# Mutating a minibinder against a Bacillota DNA-binding protein

The target is a DNA-binding protein from Bacillota, or possibly one domain of it: MNLENTPDSIKKQYQALLDLMNKNPNSYSVSVTEAAKVLGMDVECLKAAAYQGRCPFAIGGDNGALTNRFTKIPKLAFWNFLNQNYTFQ

The starting design is an 81-residue minibinder: SSRAELDAIVARLQRRLREKQREFQRRYDAIMAARRDARSSAERRAADRLYRRYQRDRGDEFDRLLGEAHEEYQEEMARSQ

Predicted complex (target, then binder):
Amino acid sequence: MNLENTPDSIKKQYQALLDLMNKNPNSYSVSVTEAAKVLGMDVECLKAAAYQGRCPFAIGGDNGALTNRFTKIPKLAFWNFLNQNYTFQ
Amino acid sequence: SSRAELDAIVARLQRRLREKQREFQRRYDAIMAARRDARSSAERRAADRLYRRYQRDRGDEFDRLLGEAHEEYQEEMARSQ
């Protein structure tokens, strides 16, 4: 990532992502709360998207059925998703 | 390209996790049916034991798949040097 011409808000998000990836190095997943912080999203909005299957980096939900509410956010999927959005040389 | 291969690793992980979630959903549904149909304290406790085992098995299997994908991703990053 080339930081020279990157807006400050993007630099802060990227640093928060790095911090999150390194925080629990033996864990393969991140919580919805942690992911929402990095994205600058409301936690309940992210939960709703994940439960409805509209969140590309989350696993879980049952398309609105409530029999087994479950959400998993793999570190790799979250990392890969955000790195697709950092289109820097 | 390195990017396309990294994307493929993550896509494959997500597909495998969804497949496993569907398998575990069927186990969950069977356990909840047994809990609902229980006619004694012993039957309820048996269903509760199956539920705790289900939780462990699900956690273990997801961690295994995530760990394998993590290794593949790191290996691909190294090859792309």

The site on the target includes a largely nonpolar patch (Ile59, Pro74, Leu76, Ala77), polar helix residues (Asn80, Gln84), a loop carrying Thr67 and Asn68, and the rings of Phe70 and Tyr28. The binder lays two helices across it. All structures and binding outcomes here are computed, and none has been measured.

Each mutant is compared with its parent, the best design so far.

## 1. What do Gln14 to Phe and Phe62 to Leu do together?

Predicted affinity rises. On the binder's first helix, Gln14 hydrogen-bonds to the backbone of target Pro56 and rests against Ile59. Phe14 gives up that bond but spreads over target Phe57, Ala58, Ile59, Pro74 and Ala77, while neighbouring binder Leu13 gains contact with the same patch. On the second helix, Leu62 meets target Phe70 just as Phe62 does.

Covering more nonpolar surface is a plausible reason for the gain, though this mutant cannot separate the two mutations. Both are carried forward.

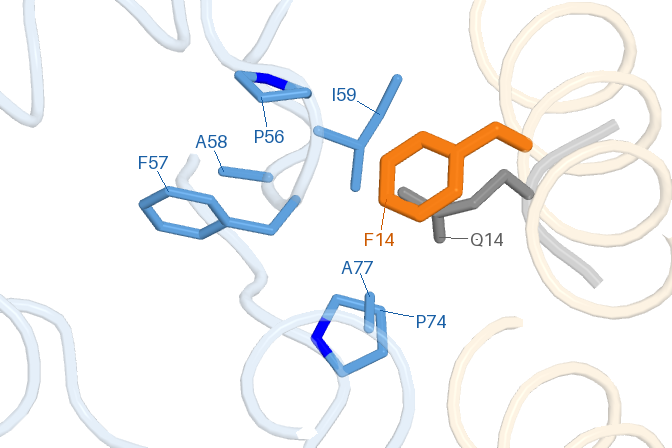
Gln14 to Phe, with the old side chain gray, the new one orange, and target Pro56, Phe57, Ala58, Ile59, Pro74 and Ala77 blue. The close-ups each come from a single predicted structure, whose polar contacts are dashed; a bond that most other predictions lack is treated as absent in the text.

## 2. What follows from Arg3 to Tyr with Leu17 to Lys?

The pair is predicted to weaken binding severely and is dropped. In the parent, Arg3 only grazes target Gln84, and Leu17 lies against target Ile59. The mutant cannot be placed reliably on the target, so its contacts are unknown. A charged lysine beside Ile59 is a likely problem, but neither mutation is tested alone.

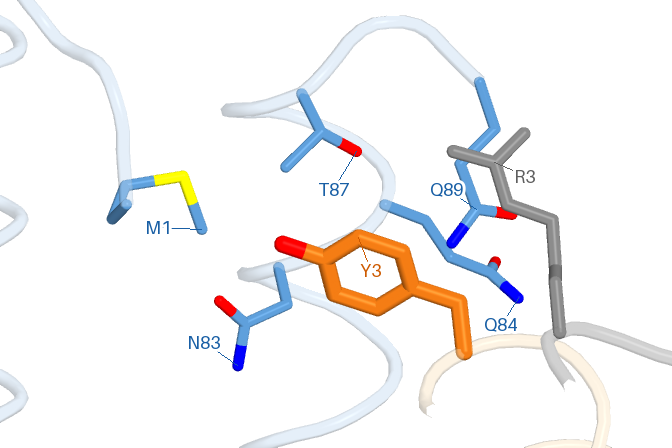
Arg3 to Tyr, shown with target Asn83, Gln84 and Thr87.

## 3. How does Asp63 to Ser fare?

Predicted affinity falls sharply, and the parent stays. Asp63, on the second helix, lightly touches target Tyr28 and Lys72, while serine keeps only the touch on Tyr28. Elsewhere, the hydrogen bonds from binder Tyr28 and Tyr54 to target Thr67 and Asn68 disappear. The aspartate's negative charge may attract Lys72 more than their slight contact suggests.

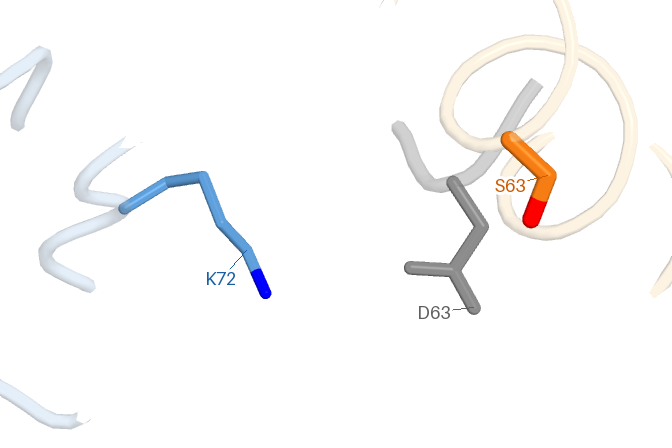
Asp63 to Ser, shown with target Lys72.

## 4. What happens with Arg3 to Lys?

Predicted affinity is about the same, and the mutation is not kept. Near the start of the first helix, lysine settles against target Gln84, which arginine only brushes. The positive charge is preserved, and the closer contact brings no evident benefit.

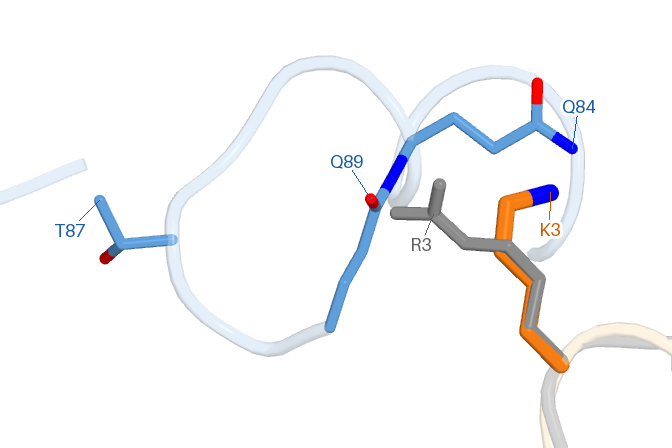
Arg3 to Lys, with target Gln84, Thr87 and Gln89.

## 5. What is the effect of His70 to Asn?

This mutation is predicted to impair binding and is set aside. Both side chains reach from the second helix to target Tyr28, so the contacts do not explain the loss. Histidine's ring may simply suit an aromatic neighbour better than a small amide does.

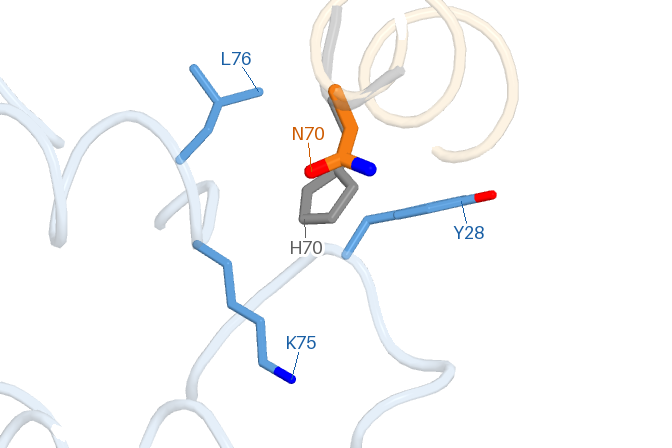
His70 to Asn, with target Tyr28, Lys75 and Leu76.

## 6. What does Leu66 to Tyr do?

It is predicted to diminish binding greatly, so the parent stands. Binder Leu66 nestles among target Tyr28, Ser29, Lys72 and Pro74, of which tyrosine retains only Tyr28 and Pro74. Binder Gln25 also loses its hydrogen bond to target Asn68, and binder Arg58 leaves target Phe70. The long, rigid ring probably fits poorly and shifts the helices.

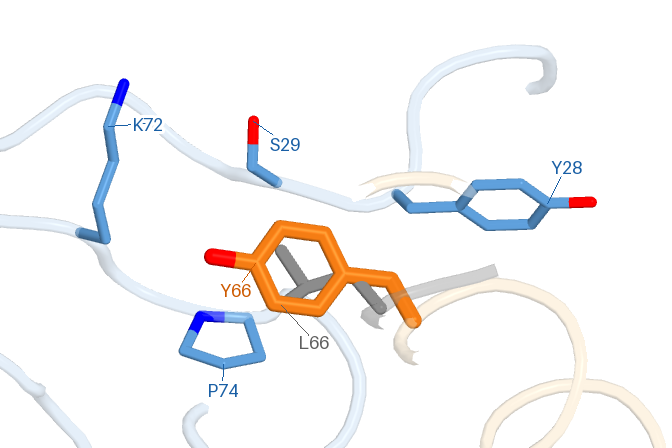
Leu66 to Tyr, with target Tyr28, Ser29, Lys72 and Pro74.

## 7. How does the design respond to Arg58 to Gln?

Predicted affinity falls, and arginine is retained. From the second helix, Arg58 hydrogen-bonds to target Asn68 and lies against Phe70, whereas the shorter glutamine merely skims target Asn63. Binder Gln25 and Tyr28 lose their hydrogen bonds to the same loop. Arginine's reach and hydrogen-bonding tip seem to help secure this end of the interface.

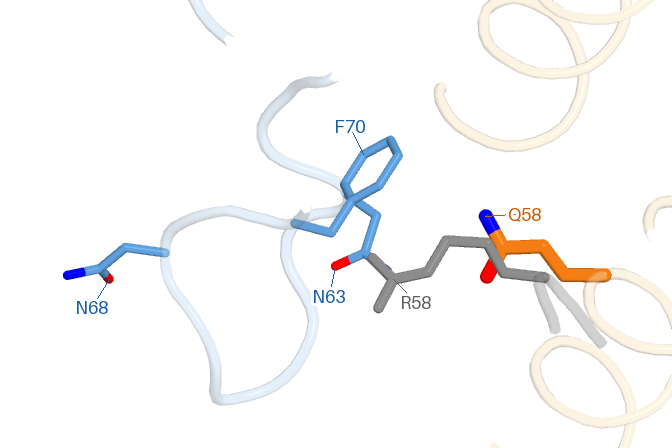
Arg58 to Gln, with target Asn63, Asn68 and Phe70.

## 8. What comes of Tyr73 to Gly?

Predicted binding hardly changes, and the parent is kept. Tyr73, late in the second helix, covers target Leu76 and Trp79 and hydrogen-bonds to Asn80. Glycine leaves only a faint contact with Leu76. A new contact between binder Phe24 and target Phe70 may compensate, or the tyrosine may contribute less than its contacts imply.

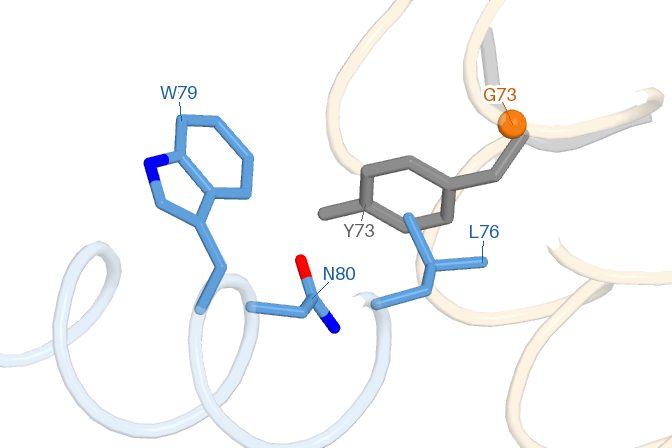
Tyr73 to Gly, with target Leu76, Trp79 and Asn80.

## 9. How do Leu62 to Arg and Ala69 to Met fare together?

They are predicted to impair binding severely, and neither is kept. In the parent, Leu62 sits against target Phe70, and Ala69 just reaches target Leu76. The mutant yields no trustworthy arrangement of the complex. Arginine may bring unwelcome charge to a nonpolar contact, or methionine may crowd Leu76, but their effects cannot be separated.

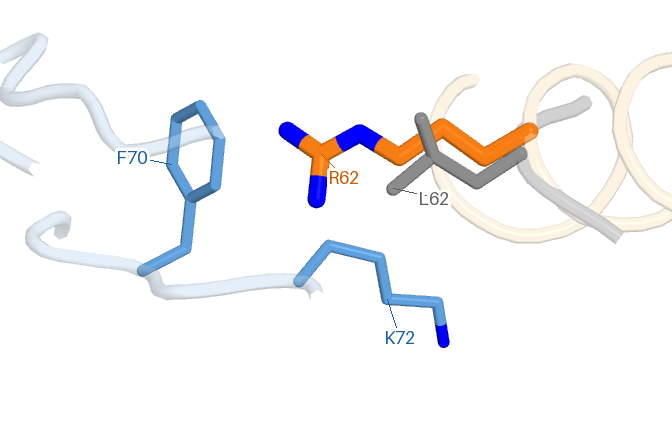
Leu62 to Arg, with target Phe70 and Lys72.

## 10. What happens with Gln21 to Lys?

The mutation is predicted to strengthen binding, and this mutant becomes the parent. Gln21, on the first helix, contacts target Ile59 and hydrogen-bonds to the backbone of Gly60 and Gly61. Lysine lies along Ile59 and Gly60 and keeps only the Gly60 bond, while binder Phe24 gains contact with target Phe70. Lysine may suit this strand because its slim chain can cover nonpolar surface while its amine reaches a backbone oxygen.

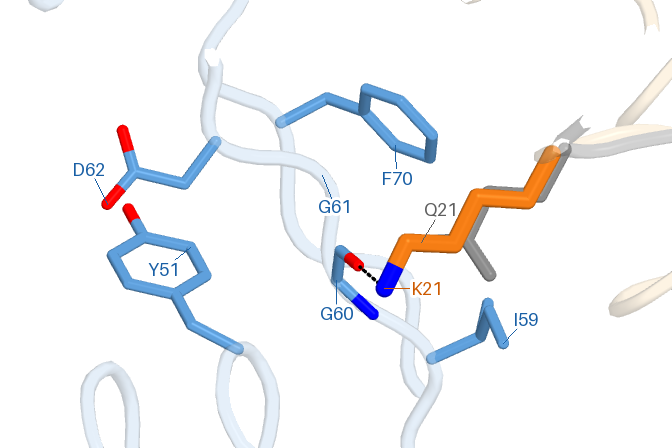
Gln21 to Lys, with target Ile59, Gly60, Gly61, Asp62 and Phe70.

## 11. What do Lys21 to Trp and Arg58 to Phe do together?

Predicted affinity falls steeply, and both are discarded. Trp21 touches more of the target than lysine, extending to Gly61, Asp62, Leu66 and Phe70, but lacks the hydrogen bond to Gly60. Phe58 still meets target Phe70 but cannot make arginine's bond to Asn68. Other binder hydrogen bonds to the loop rearrange. Wider contact apparently fails to replace these polar interactions, although each mutation's share of the loss is unknown.

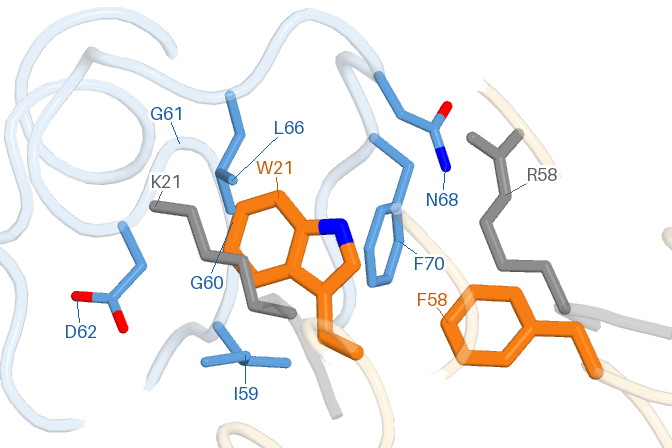
Lys21 to Trp and Arg58 to Phe, with target Ile59, Gly60, Asn68 and Phe70.

## 12. What is the effect of Leu66 to Ile?

It is predicted to improve binding and is carried forward. Isoleucine keeps leucine's contacts with target Tyr28, Lys72 and Pro74 but drops Ser29, and nearby binder Ala69 now rests on target Leu76. Given the result with tyrosine, this spot seems to prefer a compact aliphatic side chain, with isoleucine's branching perhaps seating the helix better.

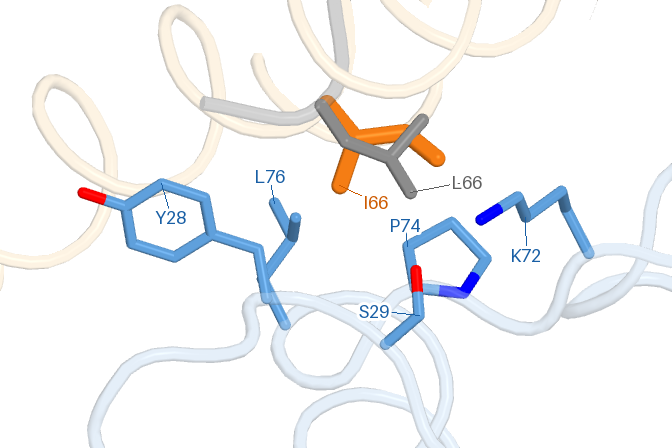
Leu66 to Ile, with target Tyr28, Ser29, Lys72, Pro74 and Leu76.

## 13. What does Glu71 to Gln do?

Predicted affinity holds about level, so the parent remains. Glu71, on the second helix, only grazes target Tyr28, and glutamine makes no lasting contact with the target. The charge at this peripheral position appears to matter little.

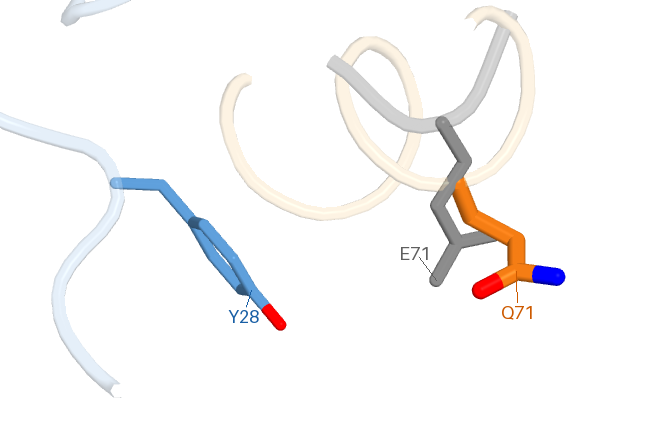
Glu71 to Gln, with target Tyr28.

## 14. How does Arg3 to Gln fare?

There is little change in predicted binding, and the mutation is not adopted. Arginine's contact with target Gln84 gives way to a hydrogen bond with target Asn80. The exchange looks even, suggesting that position 3 does not need a positive charge.

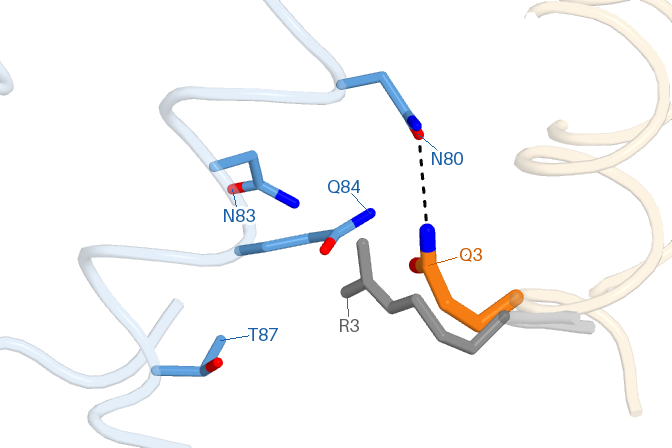
Arg3 to Gln, with target Asn80, Asn83, Gln84 and Thr87.

## 15. What comes of Asp7 to Asn?

Predicted affinity is essentially unchanged, and the parent stays. From the first helix, both side chains hydrogen-bond to target Asn80 and Gln84. These partners are neutral amides, which probably explains why an uncharged residue of similar shape serves as well.

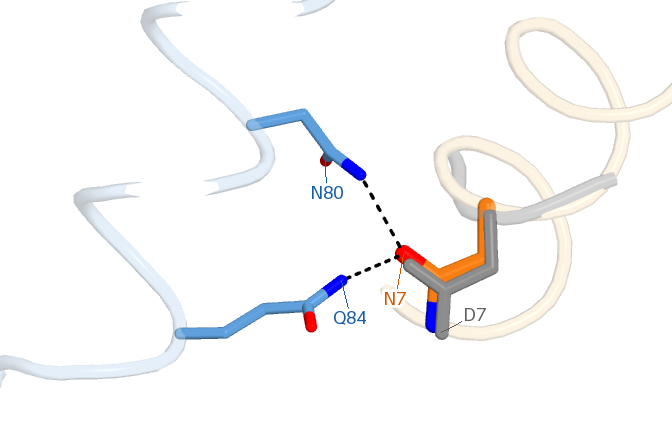
Asp7 to Asn, with target Asn80 and Gln84.

## 16. What happens with Phe14 to Val?

Valine is predicted to weaken binding and is not kept. Where Phe14 spans target Phe57, Ala58, Ile59, Pro74 and Ala77, valine scarcely reaches Pro56 and Ala77. Binder Asp7 also loses its hydrogen bonds to target Asn80 and Gln84. This single mutation supports a role for Phe14 itself: the patch seems to need size as well as nonpolar character.

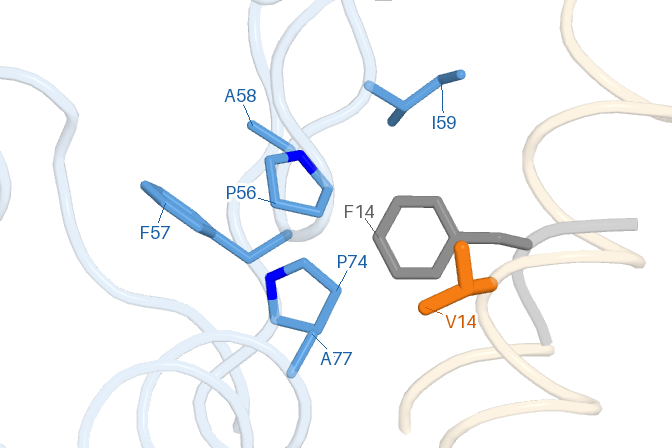
Phe14 to Val, with target Pro56, Phe57, Ala58, Ile59, Pro74 and Ala77.

## 17. What does the binder's Tyr28 to Phe do?

It leaves predicted binding about where it was, and tyrosine stays. Removing the hydroxyl from this first-helix residue ends its hydrogen bond to target Thr67, but the ring still lies against Asn68 and now meets Ala65. The hydroxyl thus appears dispensable.

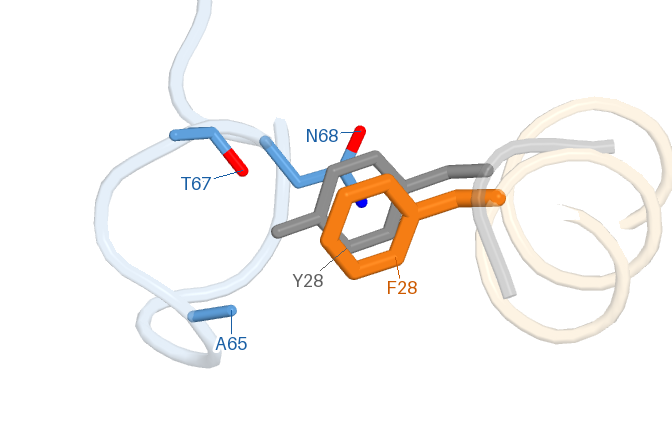
Binder Tyr28 to Phe, with target Ala65, Thr67 and Asn68.

## 18. How does the design respond to Asp7 to Glu?

Predicted affinity barely moves, so the parent stands. The longer glutamate keeps the hydrogen bond to target Gln84 but loses the one to Asn80. Target Leu76 meanwhile trades binder Leu13 and Ala69 for Leu6 and Val10. This end of the interface seems able to absorb small adjustments.

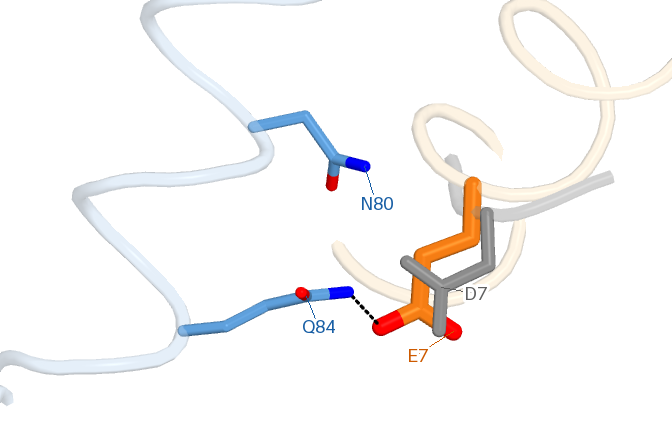
Asp7 to Glu, with target Asn80 and Gln84.

## 19. What is the effect of Arg3 to His?

The mutant roughly matches the parent in predicted affinity and does not replace it. Histidine gives up arginine's contact with target Gln84 and finds no stable partner. With lysine and glutamine also tolerated, position 3 probably contributes little. That points toward Leu17 to Lys as the trouble in mutant 2, without proving it.

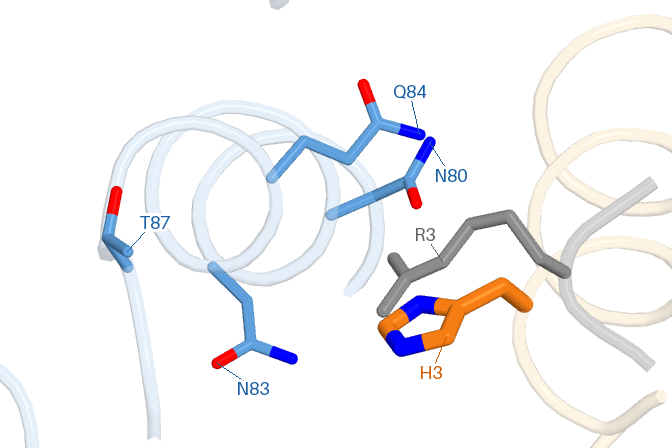
Arg3 to His, with target Asn80, Asn83, Gln84 and Thr87.

## The final design and what the target wants

The best design is mutant 12, which carries Gln14 to Phe, Gln21 to Lys, Phe62 to Leu and Leu66 to Ile. Together they are predicted to boost binding greatly over the start, and the interface is modelled with confidence.

Its sequence is: SSRAELDAIVARLFRRLREKKREFQRRYDAIMAARRDARSSAERRAADRLYRRYQRDRGDELDRLIGEAHEEYQEEMARSQ

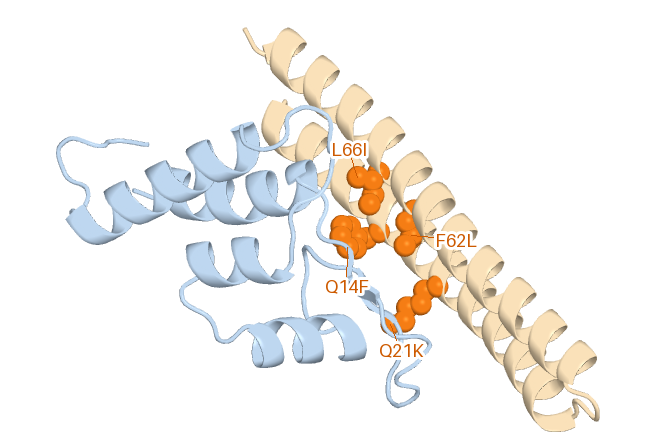
The final complex, with the target pale blue, the binder pale orange, and side chains that differ from the start as orange spheres.

The predictions favor a well-fitted nonpolar core. At binder position 14, that means a large ring over target Phe57, Ile59 and Pro74. At 66, it means a compact branched side chain among target Tyr28, Lys72 and Pro74, with isoleucine the best of those tried. Binder Leu17 and Leu62 extend this core to target Ile59 and Phe70, though the evidence for them comes only from paired mutations.

Around the core, the predictions favor particular polar residues on the binder: Lys21 for the backbone of target Gly60, Arg58 for target Asn68 and Phe70, His70 against target Tyr28, and Asp63, which forms a salt bridge with target Lys72 in the final model. Binder positions 3, 7, 28, 71 and 73 tolerate the single mutations tried, even where a hydrogen bond is lost.

The changes to avoid, by these predictions, are a small side chain at 14, a bulky ring at 66, and smaller neutral replacements at 58, 63 or 70. Less certainly, they also argue against positive charge at 17 or 62, extra bulk at 69, and aromatic rings in place of the long hydrogen-bonding side chains at 21 and 58.